The target was the large ribosomal subunit protein bL28 from Methylobacterium radiotolerans. The binding site lay along helices in its C-terminal half and the adjoining loops and tail.

Target sequence: MARRCELTGKAVQVGHLVSHSNRKTKCRFLPNLCNVTLQSDALGKRVRLRVTAHALRSVEHRGGLDAFLIKAGEGDLSQTARLLKREIHKKLAETPAAAA

Starting nanobody (VHH) sequence: QVQLVESGGGLVQPGGSLRLSCVASGFTLSSDDAYSMGWFRQAPGKEREGLSRIYDSPDDITSYSDSVKGRFTISRDNAKNTVYLQMNSLKPEDTAVYYCARLRLGAPYNSRNAYWGQGTQVTVSS

Backbone model:
């Protein structure tokens, strides 16, 4: 099972549950991967992705999946996300949708 | 409160050029990730027509309708909070009221989800 964010490509660091009792090991909370379904208005469809909570908050902060992807540099994205970005870019660059 | 103010319209001869400006207030173009800016026009008795959109992205995504592609250029100046439409090779059929709009990114045009300026008249005539 891949342990990478499907938006940013960042690996989820493999951690372990660490008891606070007499252990000297610092307890580290690792971001979980969440299966989410995100709307792309540009593509007119919903996209299912496995992402970190941090990535999901970034999507929400920027106002949605389309806004997140077009603002992100390709070097900051997973291969899956780069393909989505390119599809969205192509769709947005087509003849204007002003005739809706 | 979002406000868009167009200027730069006027009377011009066929083949001439104009540059329209749209000064935005109530929001900052460079931090408006969920929206795009666009230019529209409406001739008397016709439906409002979308001409161009610009998206705030590192790639400078723009789009143009077939009727203006190659003649019109949309651009933005974030320091002045202003969007421009450079119109070249103007034709009599370009005569219309031109509107600047703030539109939800990626969504089809919908007046419910758009913020409109007051418009500026462009007349192309001998």
């Amino acid at each position: 099972m891949a342990r990478r964010c499907e938006l940013t490509g960042k690996a989820v660091q493999v951690g372990h549950l660490v008891s606070h009792s007499n252990r000297k090991t610092k307890c580290r909370f690792l971001p979980n991967l969440c299966n989410v379904t995100l709307q792309s208005d540009a593509l007119g469809k919903r996209v299912r992705l496995r992402v970190t909570a941090h990535a999901l908050r970034s999507v929400e902060h920027r106002g949605g999946l389309d806004a997140f992807l077009i603002k992100a540099g390709e070097g900051d994205l997973s291969q899956t996300a780069r393909l989505l970005k390119r599809e969205i870019h192509k769709k947005l660059a087509e003849t204007p949708a002003a005739a809706a | 409160q979002v406000q868009l103010v167009e200027s730069g319209g006027g009377l011009v001869q066929p083949g001439g050029s104009l540059r329209l400006s749209c000064v935005a207030s109530g929001f900052t173009l460079s931090s408006d990730d969920a929206y795009s800016m666009g230019w529209f026009r409406q001739a008397p008795g016709k439906e409002r027509e979308g001409l161009s959109r610009i998206y705030d992205s590192p790639d400078d995504i723009t789009s143009y309708s077939d009727s203006v592609k190659g003649r019109f250029t949309i651009s933005r100046d974030n320091a002045k909070n202003t969007v421009y439409l450079q119109m070249n090779s103007l034709k009599p059929e370009d005569t219309a009221v031109y509107y600047c709009a703030r539109l939800r990114l990626g969504a089809p045009y919908n007046s419910r989800n758009a913020y409109w300026g007051q418009g500026t008249q462009v007349t192309v005539s001998s």

All structures and binding outcomes here were computed, and none was measured. Residues are numbered sequentially along each chain, not by an antibody scheme.

At the start, the binder's CDR1 met target Arg62 and Lys71, CDR2 covered Ile70, Lys71, His89, Leu92 and Ala93, and CDR3 rested against Asp66, Ala67 and Ile70. Each mutant was made from the running best, initially this design.

## Mutant 1: p.Ile61Asn

Predicted affinity following p.Ile61Asn decreased sharply relative to the running best, and the mutation was discarded. In CDR2, binder Ile61 had nestled among target Ile70, His89, Leu92 and Ala93. The mutant could not be placed reliably, so its contacts were uncertain, but a polar amide probably suited this largely hydrophobic patch poorly.

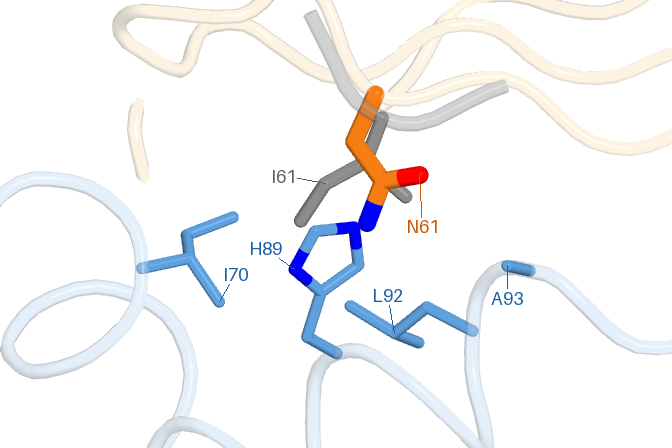
The p.Ile61Asn mutant laid onto the earlier pose, with the old side chain gray, the new one orange and target Ile70, His89, Leu92 and Ala93 blue. Dashes in these pictures mark polar contacts in a single prediction; some don't hold up in repeat predictions, and the text doesn't count them.

## Mutant 2: p.Ile61Thr

Modelled binding after p.Ile61Thr was, tentatively, much reduced, so Ile61 stayed. Again no trustworthy pose emerged. Threonine is branched like isoleucine but smaller and more polar, which suggested that branching alone could not satisfy this patch.

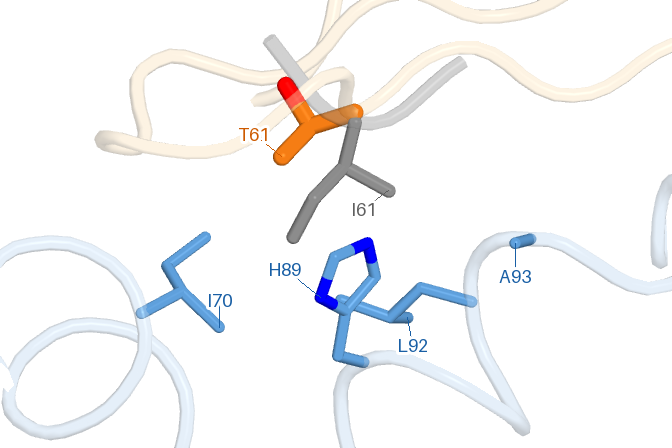
The p.Ile61Thr mutant laid onto the earlier pose, beside target Ile70, His89, Leu92 and Ala93.

## Mutant 3: p.Asp33Tyr

Per the model, p.Asp33Tyr probably did not alter affinity, and it was not kept. Binder Asp33 in CDR1 had touched target Arg62 and formed a salt bridge with Lys71. Tyrosine retained only the Arg62 contact, so the bridge seemed dispensable, or was offset by the ring's packing.

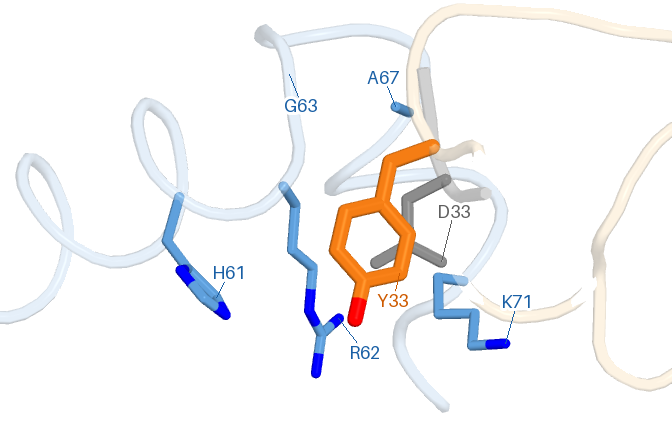
The p.Asp33Tyr mutation with target His61, Arg62, Gly63, Ala67 and Lys71.

## Mutant 4: p.Leu105Phe

In silico, p.Leu105Phe raised affinity, and this mutant became the running best. Binder Leu105 in CDR3 had lain against target Asp66, Ala67 and Ile70. Phenylalanine kept these partners and also reached Leu92, plausibly covering more of the hydrophobic surface between the helices. Elsewhere, binder Asp59 gained a hydrogen bond to target His89, while binder Ser57 left target Ile70.

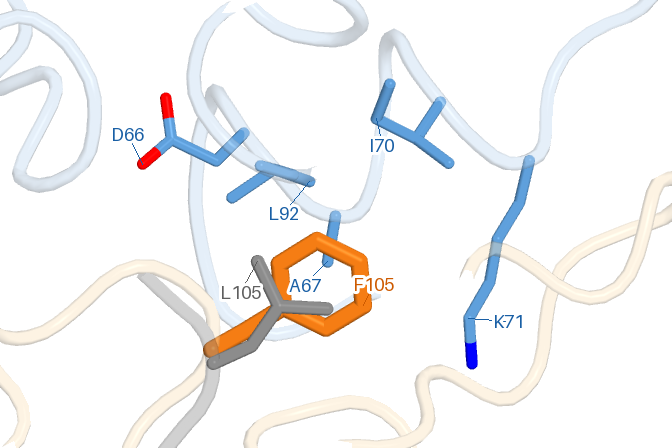
The p.Leu105Phe mutation with target Asp66, Ala67, Ile70, Lys71 and Leu92.

## Mutant 5: p.Tyr109Leu

The p.Tyr109Leu mutant was expected to bind more weakly than the running best and was dropped. Binder Tyr109 in CDR3 had leaned on Pro96 in the target's tail, whereas leucine only grazed Ala97 and Ala98. Aromatic rings pair well with proline, and losing that pairing may have outweighed a new backbone hydrogen bond between binder Asp33 and target Lys71.

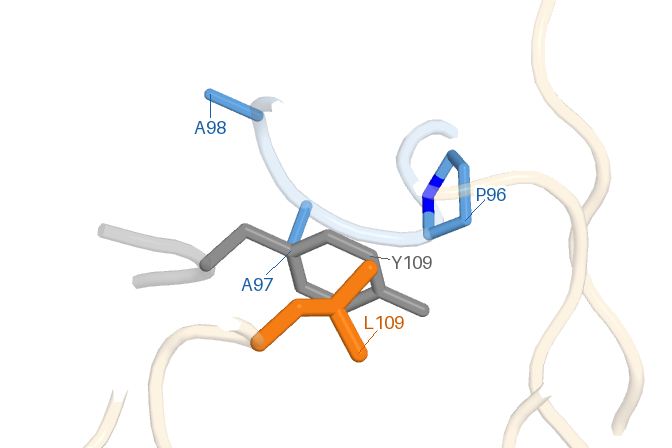
The p.Tyr109Leu mutation with target Pro96, Ala97 and Ala98.

## Mutant 6: p.Tyr55Val

Computed affinity following p.Tyr55Val decreased against the running best, so CDR2 kept Tyr55. Both side chains touched target Leu92, leaving the result unexplained by direct contacts. The cost may have been indirect: binder Tyr109 lost target Pro96, although other contacts formed with target Asp41 and Lys71.

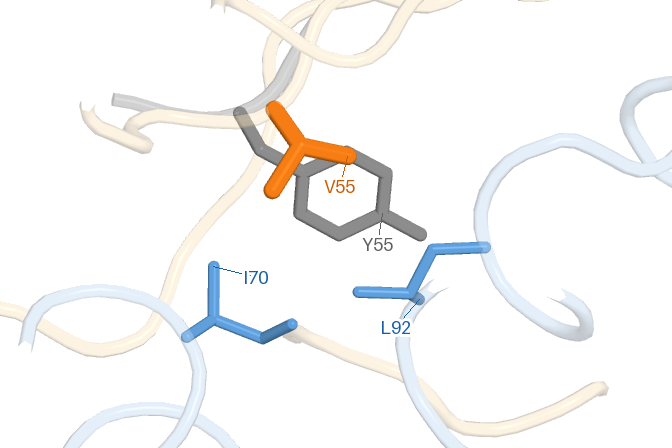
The p.Tyr55Val mutation with target Ile70 and Leu92.

## Mutant 7: p.Asp33Arg

Predicted binding after p.Asp33Arg was tentatively improved, and the mutation was carried forward. In the running best, binder Asp33 had formed salt bridges with target Arg62 and Lys71. Arginine instead hydrogen-bonded to the backbone of target Glu60 and lay against Gly63, while binder Ala34 gained a main-chain hydrogen bond with target Arg62. A long donor able to reach the backbone apparently served better than the obvious charge pairing.

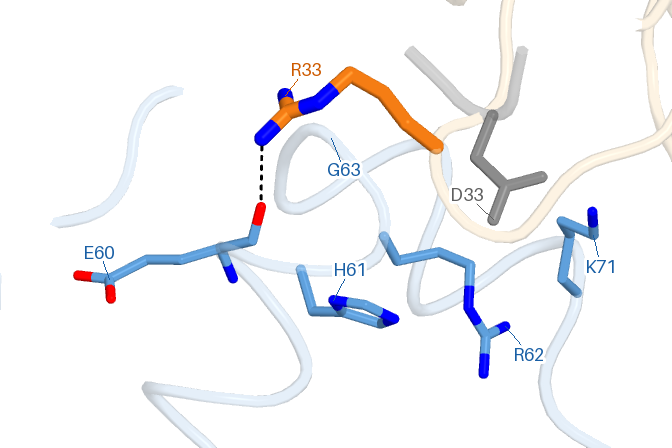
The p.Asp33Arg mutation with target Glu60, His61, Arg62, Gly63 and Lys71.

## Mutant 8: p.Ser31Glu + p.Asp32Tyr + p.Phe105Gly

Per the model, p.Ser31Glu + p.Asp32Tyr + p.Phe105Gly probably lowered affinity greatly, and the set was discarded. In CDR1, Ser31 had made a backbone hydrogen bond to target Lys71, and Asp32 had hydrogen-bonded to target His61. Neither replacement held a lasting contact. Binder Gly105 gave up the ring's whole footprint and merely brushed target Asp41. Any of these losses could have contributed.

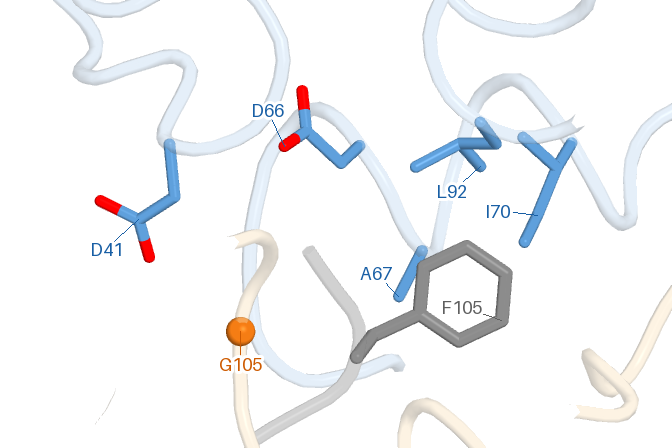
The p.Phe105Gly mutation with target Asp41, Asp66, Ala67, Ile70 and Leu92.

## Mutant 9: p.Asp32Glu

In silico, p.Asp32Glu left affinity about the same, and the running best stood. The binder's longer acid still lay against target His61 but no longer hydrogen-bonded to it, suggesting that this bond added little in this setting.

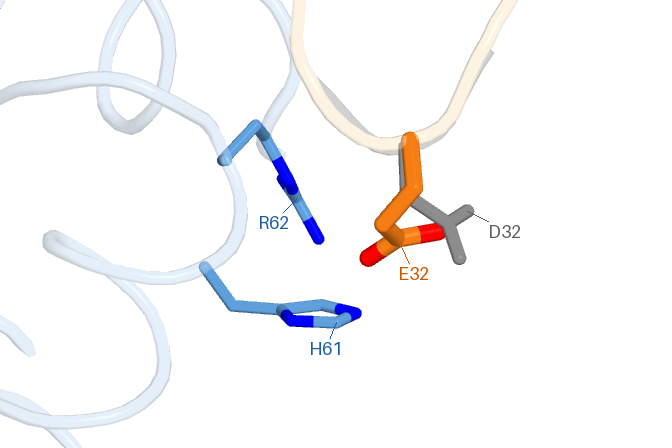
The p.Asp32Glu mutation with target His61 and Arg62.

## Mutant 10: p.Gly106Lys

The p.Gly106Lys mutant was expected to bind far more weakly than the running best and was not kept. Binder Gly106 in CDR3 had shared a main-chain hydrogen bond with target Ala42. Lysine lost it and pressed against target Asp41, whose salt bridge with binder Arg104 disappeared. Binder Arg33 also lost its contacts. Despite the complementary charge, a side chain here probably crowded the loop.

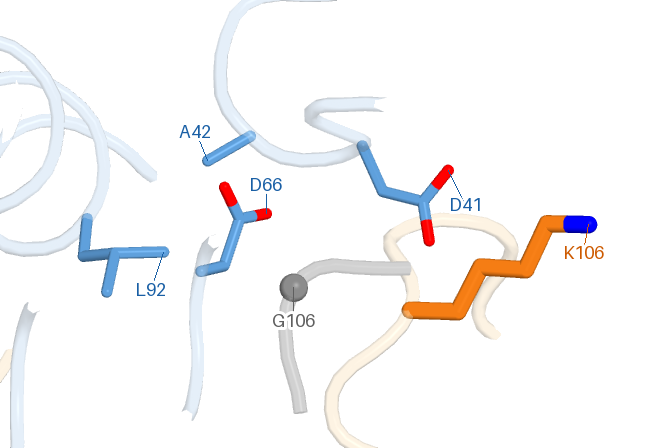
The p.Gly106Lys mutation with target Asp41, Ala42, Asp66 and Leu92.

## Mutant 11: p.Arg33Leu

Modelled affinity following p.Arg33Leu decreased relative to the running best, so Arg33 stayed. Leucine only skimmed target His61, Arg62 and Gly63, and its side chain could not donate a hydrogen bond to the Glu60 backbone. This supported the idea that arginine's advantage came from its reach and polar tip.

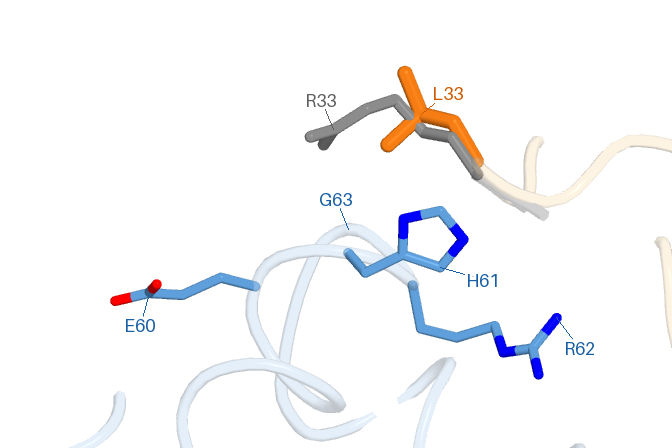
The p.Arg33Leu mutation with target Glu60, His61, Arg62 and Gly63.

## Mutant 12: p.Ser31Gln + p.Arg53Phe + p.Gly106Arg

Computed binding after p.Ser31Gln + p.Arg53Phe + p.Gly106Arg was, tentatively, much reduced, and none was retained. Binder Gln31 preserved the backbone bond to target Lys71, while Phe53 in CDR2 lost a marginal contact with target Pro96. Binder Arg106 traded the bond to target Ala42 for contact with Asp41, and binder Arg104 lost its salt bridge. The resemblance to p.Gly106Lys implicated position 106, though the other mutations may have contributed.

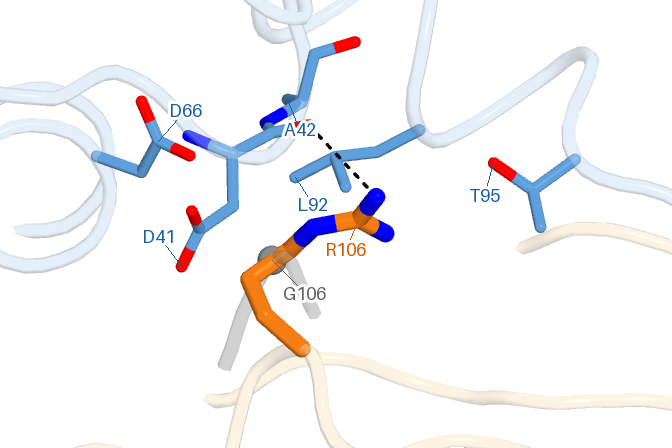
The p.Gly106Arg mutation with target Asp41, Ala42, Asp66, Leu92 and Thr95.

## Mutant 13: p.Asp32Glu + p.Leu103Gly + p.Ala107Gly

Per the model, p.Asp32Glu + p.Leu103Gly + p.Ala107Gly probably boosted affinity, and all three entered the running best. Binder Glu32 kept the hydrogen bond to target His61 this time. In CDR3, position 103 had no stable contact before or after, and Gly107 lightly touched target Asp41 and Ala42.

Along the target's tail, binder framework residue Phe40 gained Ala97 and Ala98, binder Arg53 gained Ala97, and binder Tyr109 left Pro96. The glycines may have let CDR3 settle differently. Although p.Asp32Glu alone had been neutral, no single mutation could be credited.

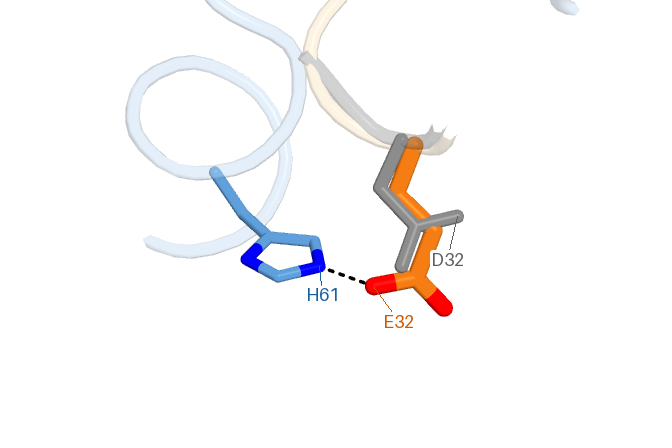
The p.Asp32Glu mutation with target His61.

## Mutant 14: p.Ala34Glu + p.Asp56Ile + p.Tyr109Ile

In silico, p.Ala34Glu + p.Asp56Ile + p.Tyr109Ile lowered affinity steeply, and the set was dropped. Binder Glu34 met target Ala67 and formed a salt bridge with Lys71 but lost the main-chain bond to Arg62. In CDR2, Ile56 forfeited aspartate's own bridge to target Lys71. Binder Ile109 only brushed the tail, where tyrosine had made main-chain hydrogen bonds with target Ala98 and Ala100. The new bridge apparently could not offset the combined losses.

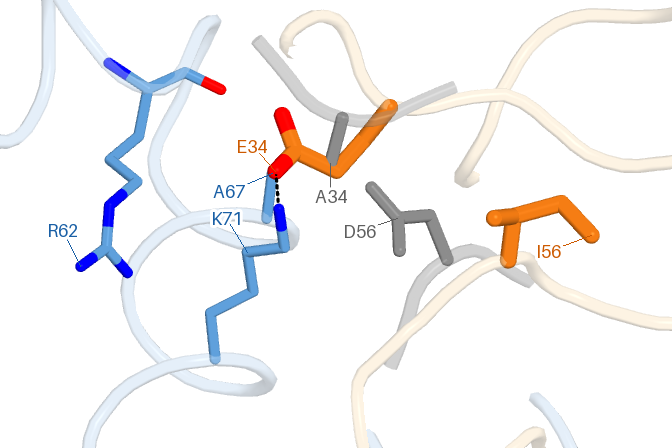
The p.Ala34Glu + p.Asp56Ile mutations with target Arg62, Ala67 and Lys71.

## Mutant 15: p.Gly107Asn

The p.Gly107Asn mutant was expected to bind much more weakly than the running best, so Gly107 stayed. Asparagine made firmer contact with target Asp41, but binder Phe40 and Arg53 lost target Ala97, and binder Ser63 lost its hydrogen bond to the target's Thr95 backbone. A residue larger than glycine or alanine may have shifted the binder away from the tail.

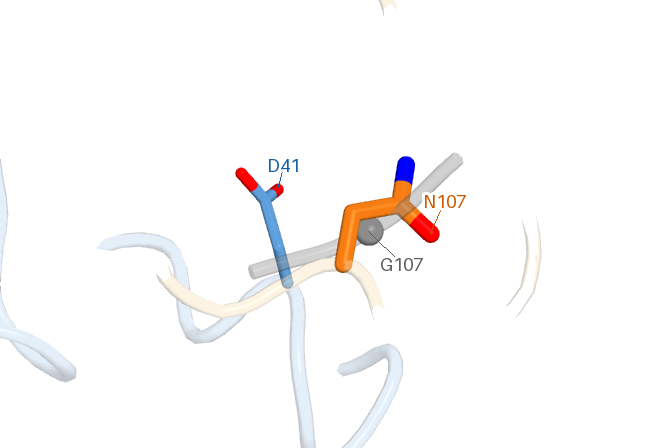
The p.Gly107Asn mutation with target Asp41.

## Mutant 16: p.Glu32Gly

Predicted affinity following p.Glu32Gly fell far below that of the running best, and the mutation was discarded. Binder Gly32 lost target His61 and took over the backbone bond to target Lys71 from binder Ser31. Neighbouring Arg33 came away from target Glu60 and Gly63. A side chain against His61, whether aspartate or glutamate, probably helped hold CDR1 in register.

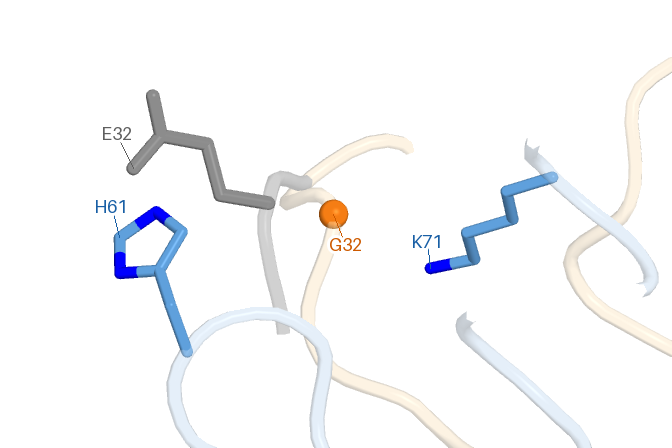
The p.Glu32Gly mutation with target His61 and Lys71.

## Mutant 17: p.Arg104Asn

Modelled binding after p.Arg104Asn was tentatively unchanged, and Arg104 was retained. Asparagine at this CDR3 position lost the salt bridge to target Asp41 and found no stable partner. The bridge therefore seemed to contribute little, and its loss alone was unlikely to explain the results at binder position 106.

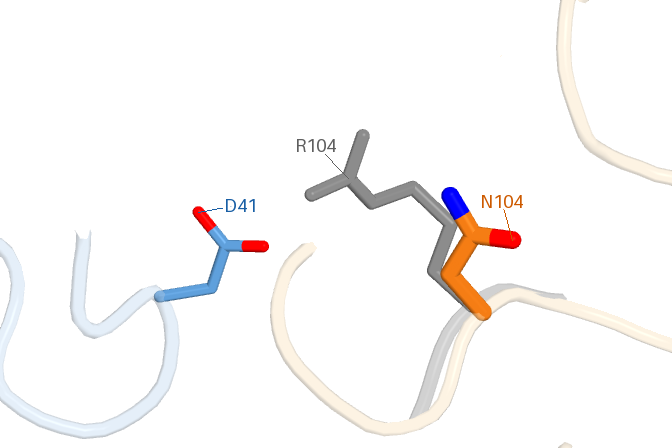
The p.Arg104Asn mutation with target Asp41.

## Mutant 18: p.Arg104Tyr + p.Phe105Tyr + p.Tyr109Arg

Per the model, p.Arg104Tyr + p.Phe105Tyr + p.Tyr109Arg probably lowered affinity greatly, and the running best stood. Binder Tyr104 lost the bridge to target Asp41, and binder Tyr105 kept target Asp66, Ala67 and Ile70 but missed Leu92. Binder Arg109 lost the main-chain bonds to the tail. Since the bridge had appeared dispensable, positions 105 and 109 were the likelier causes, though neither was isolated.

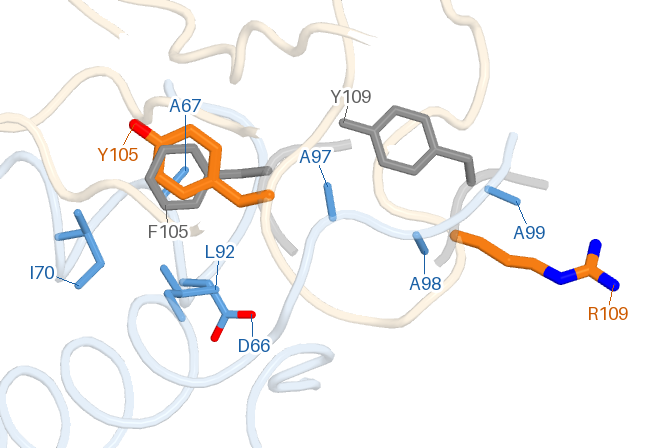
The p.Phe105Tyr + p.Tyr109Arg mutations with target Asp66, Ala67, Ile70, Leu92 and Ala97 to Ala99.

## Mutant 19: p.Ile61Pro

In silico, p.Ile61Pro lowered affinity sharply, and it was not kept. Proline held target His89 but lost Ile70, Leu92 and Ala93, and the binder's CDR1 contacts thinned too. Its short, constrained ring probably could not fill the patch, consistent with asparagine and threonine also lacking isoleucine's hydrophobic reach.

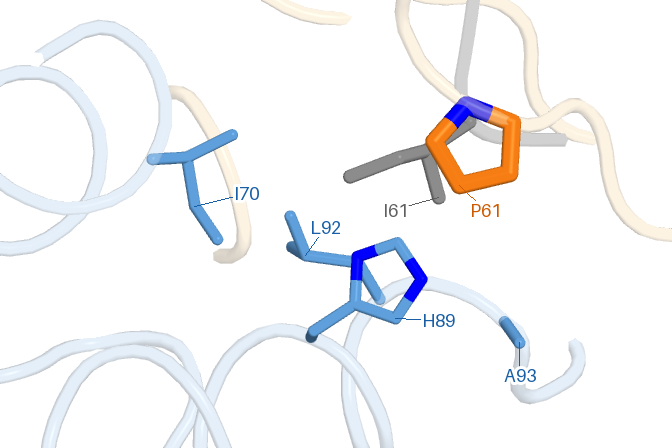
The p.Ile61Pro mutation with target Ile70, His89, Leu92 and Ala93.

## The resulting design

The overall best was mutant 13, carrying p.Asp32Glu + p.Asp33Arg + p.Leu103Gly + p.Leu105Phe + p.Ala107Gly. It was predicted to bind far better than the starting design, with a confidently modelled interface.

Final sequence: QVQLVESGGGLVQPGGSLRLSCVASGFTLSSERAYSMGWFRQAPGKEREGLSRIYDSPDDITSYSDSVKGRFTISRDNAKNTVYLQMNSLKPEDTAVYYCARGRFGGPYNSRNAYWGQGTQVTVSS

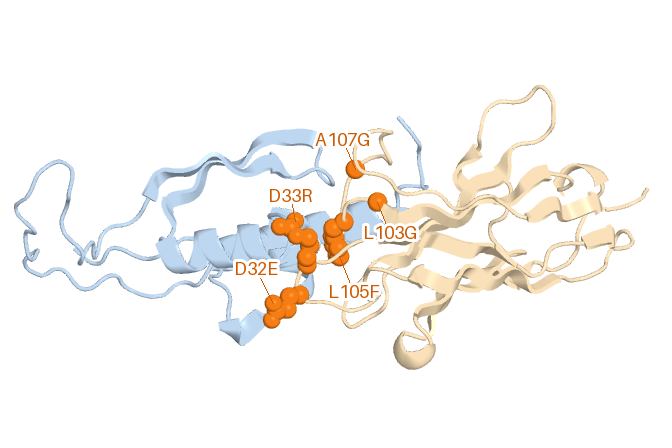
The whole final complex, with the target pale blue, the binder pale orange and the side chains that differ from the start as orange spheres.

The predictions favored a hydrophobic centre, with binder Ile61 and Phe105 covering target Ile70 and Leu92, and tyrosine over valine at binder position 55. In CDR1, they favored an acidic residue at 32 against target His61 and arginine at 33 reaching the target's Glu60 backbone. In CDR3, they favored glycine at 106, a very small residue at 107 (glycine, introduced together with Gly103 and Glu32) and Tyr109 along the target's tail.

They argued against polar residues or proline at binder position 61, removing the side chain at 32, adding bulk at 106 or 107, and leucine at 33 or 109. Salt bridges were a poor guide on their own, since those made by binder Asp33 and Arg104 could be lost at no predicted cost.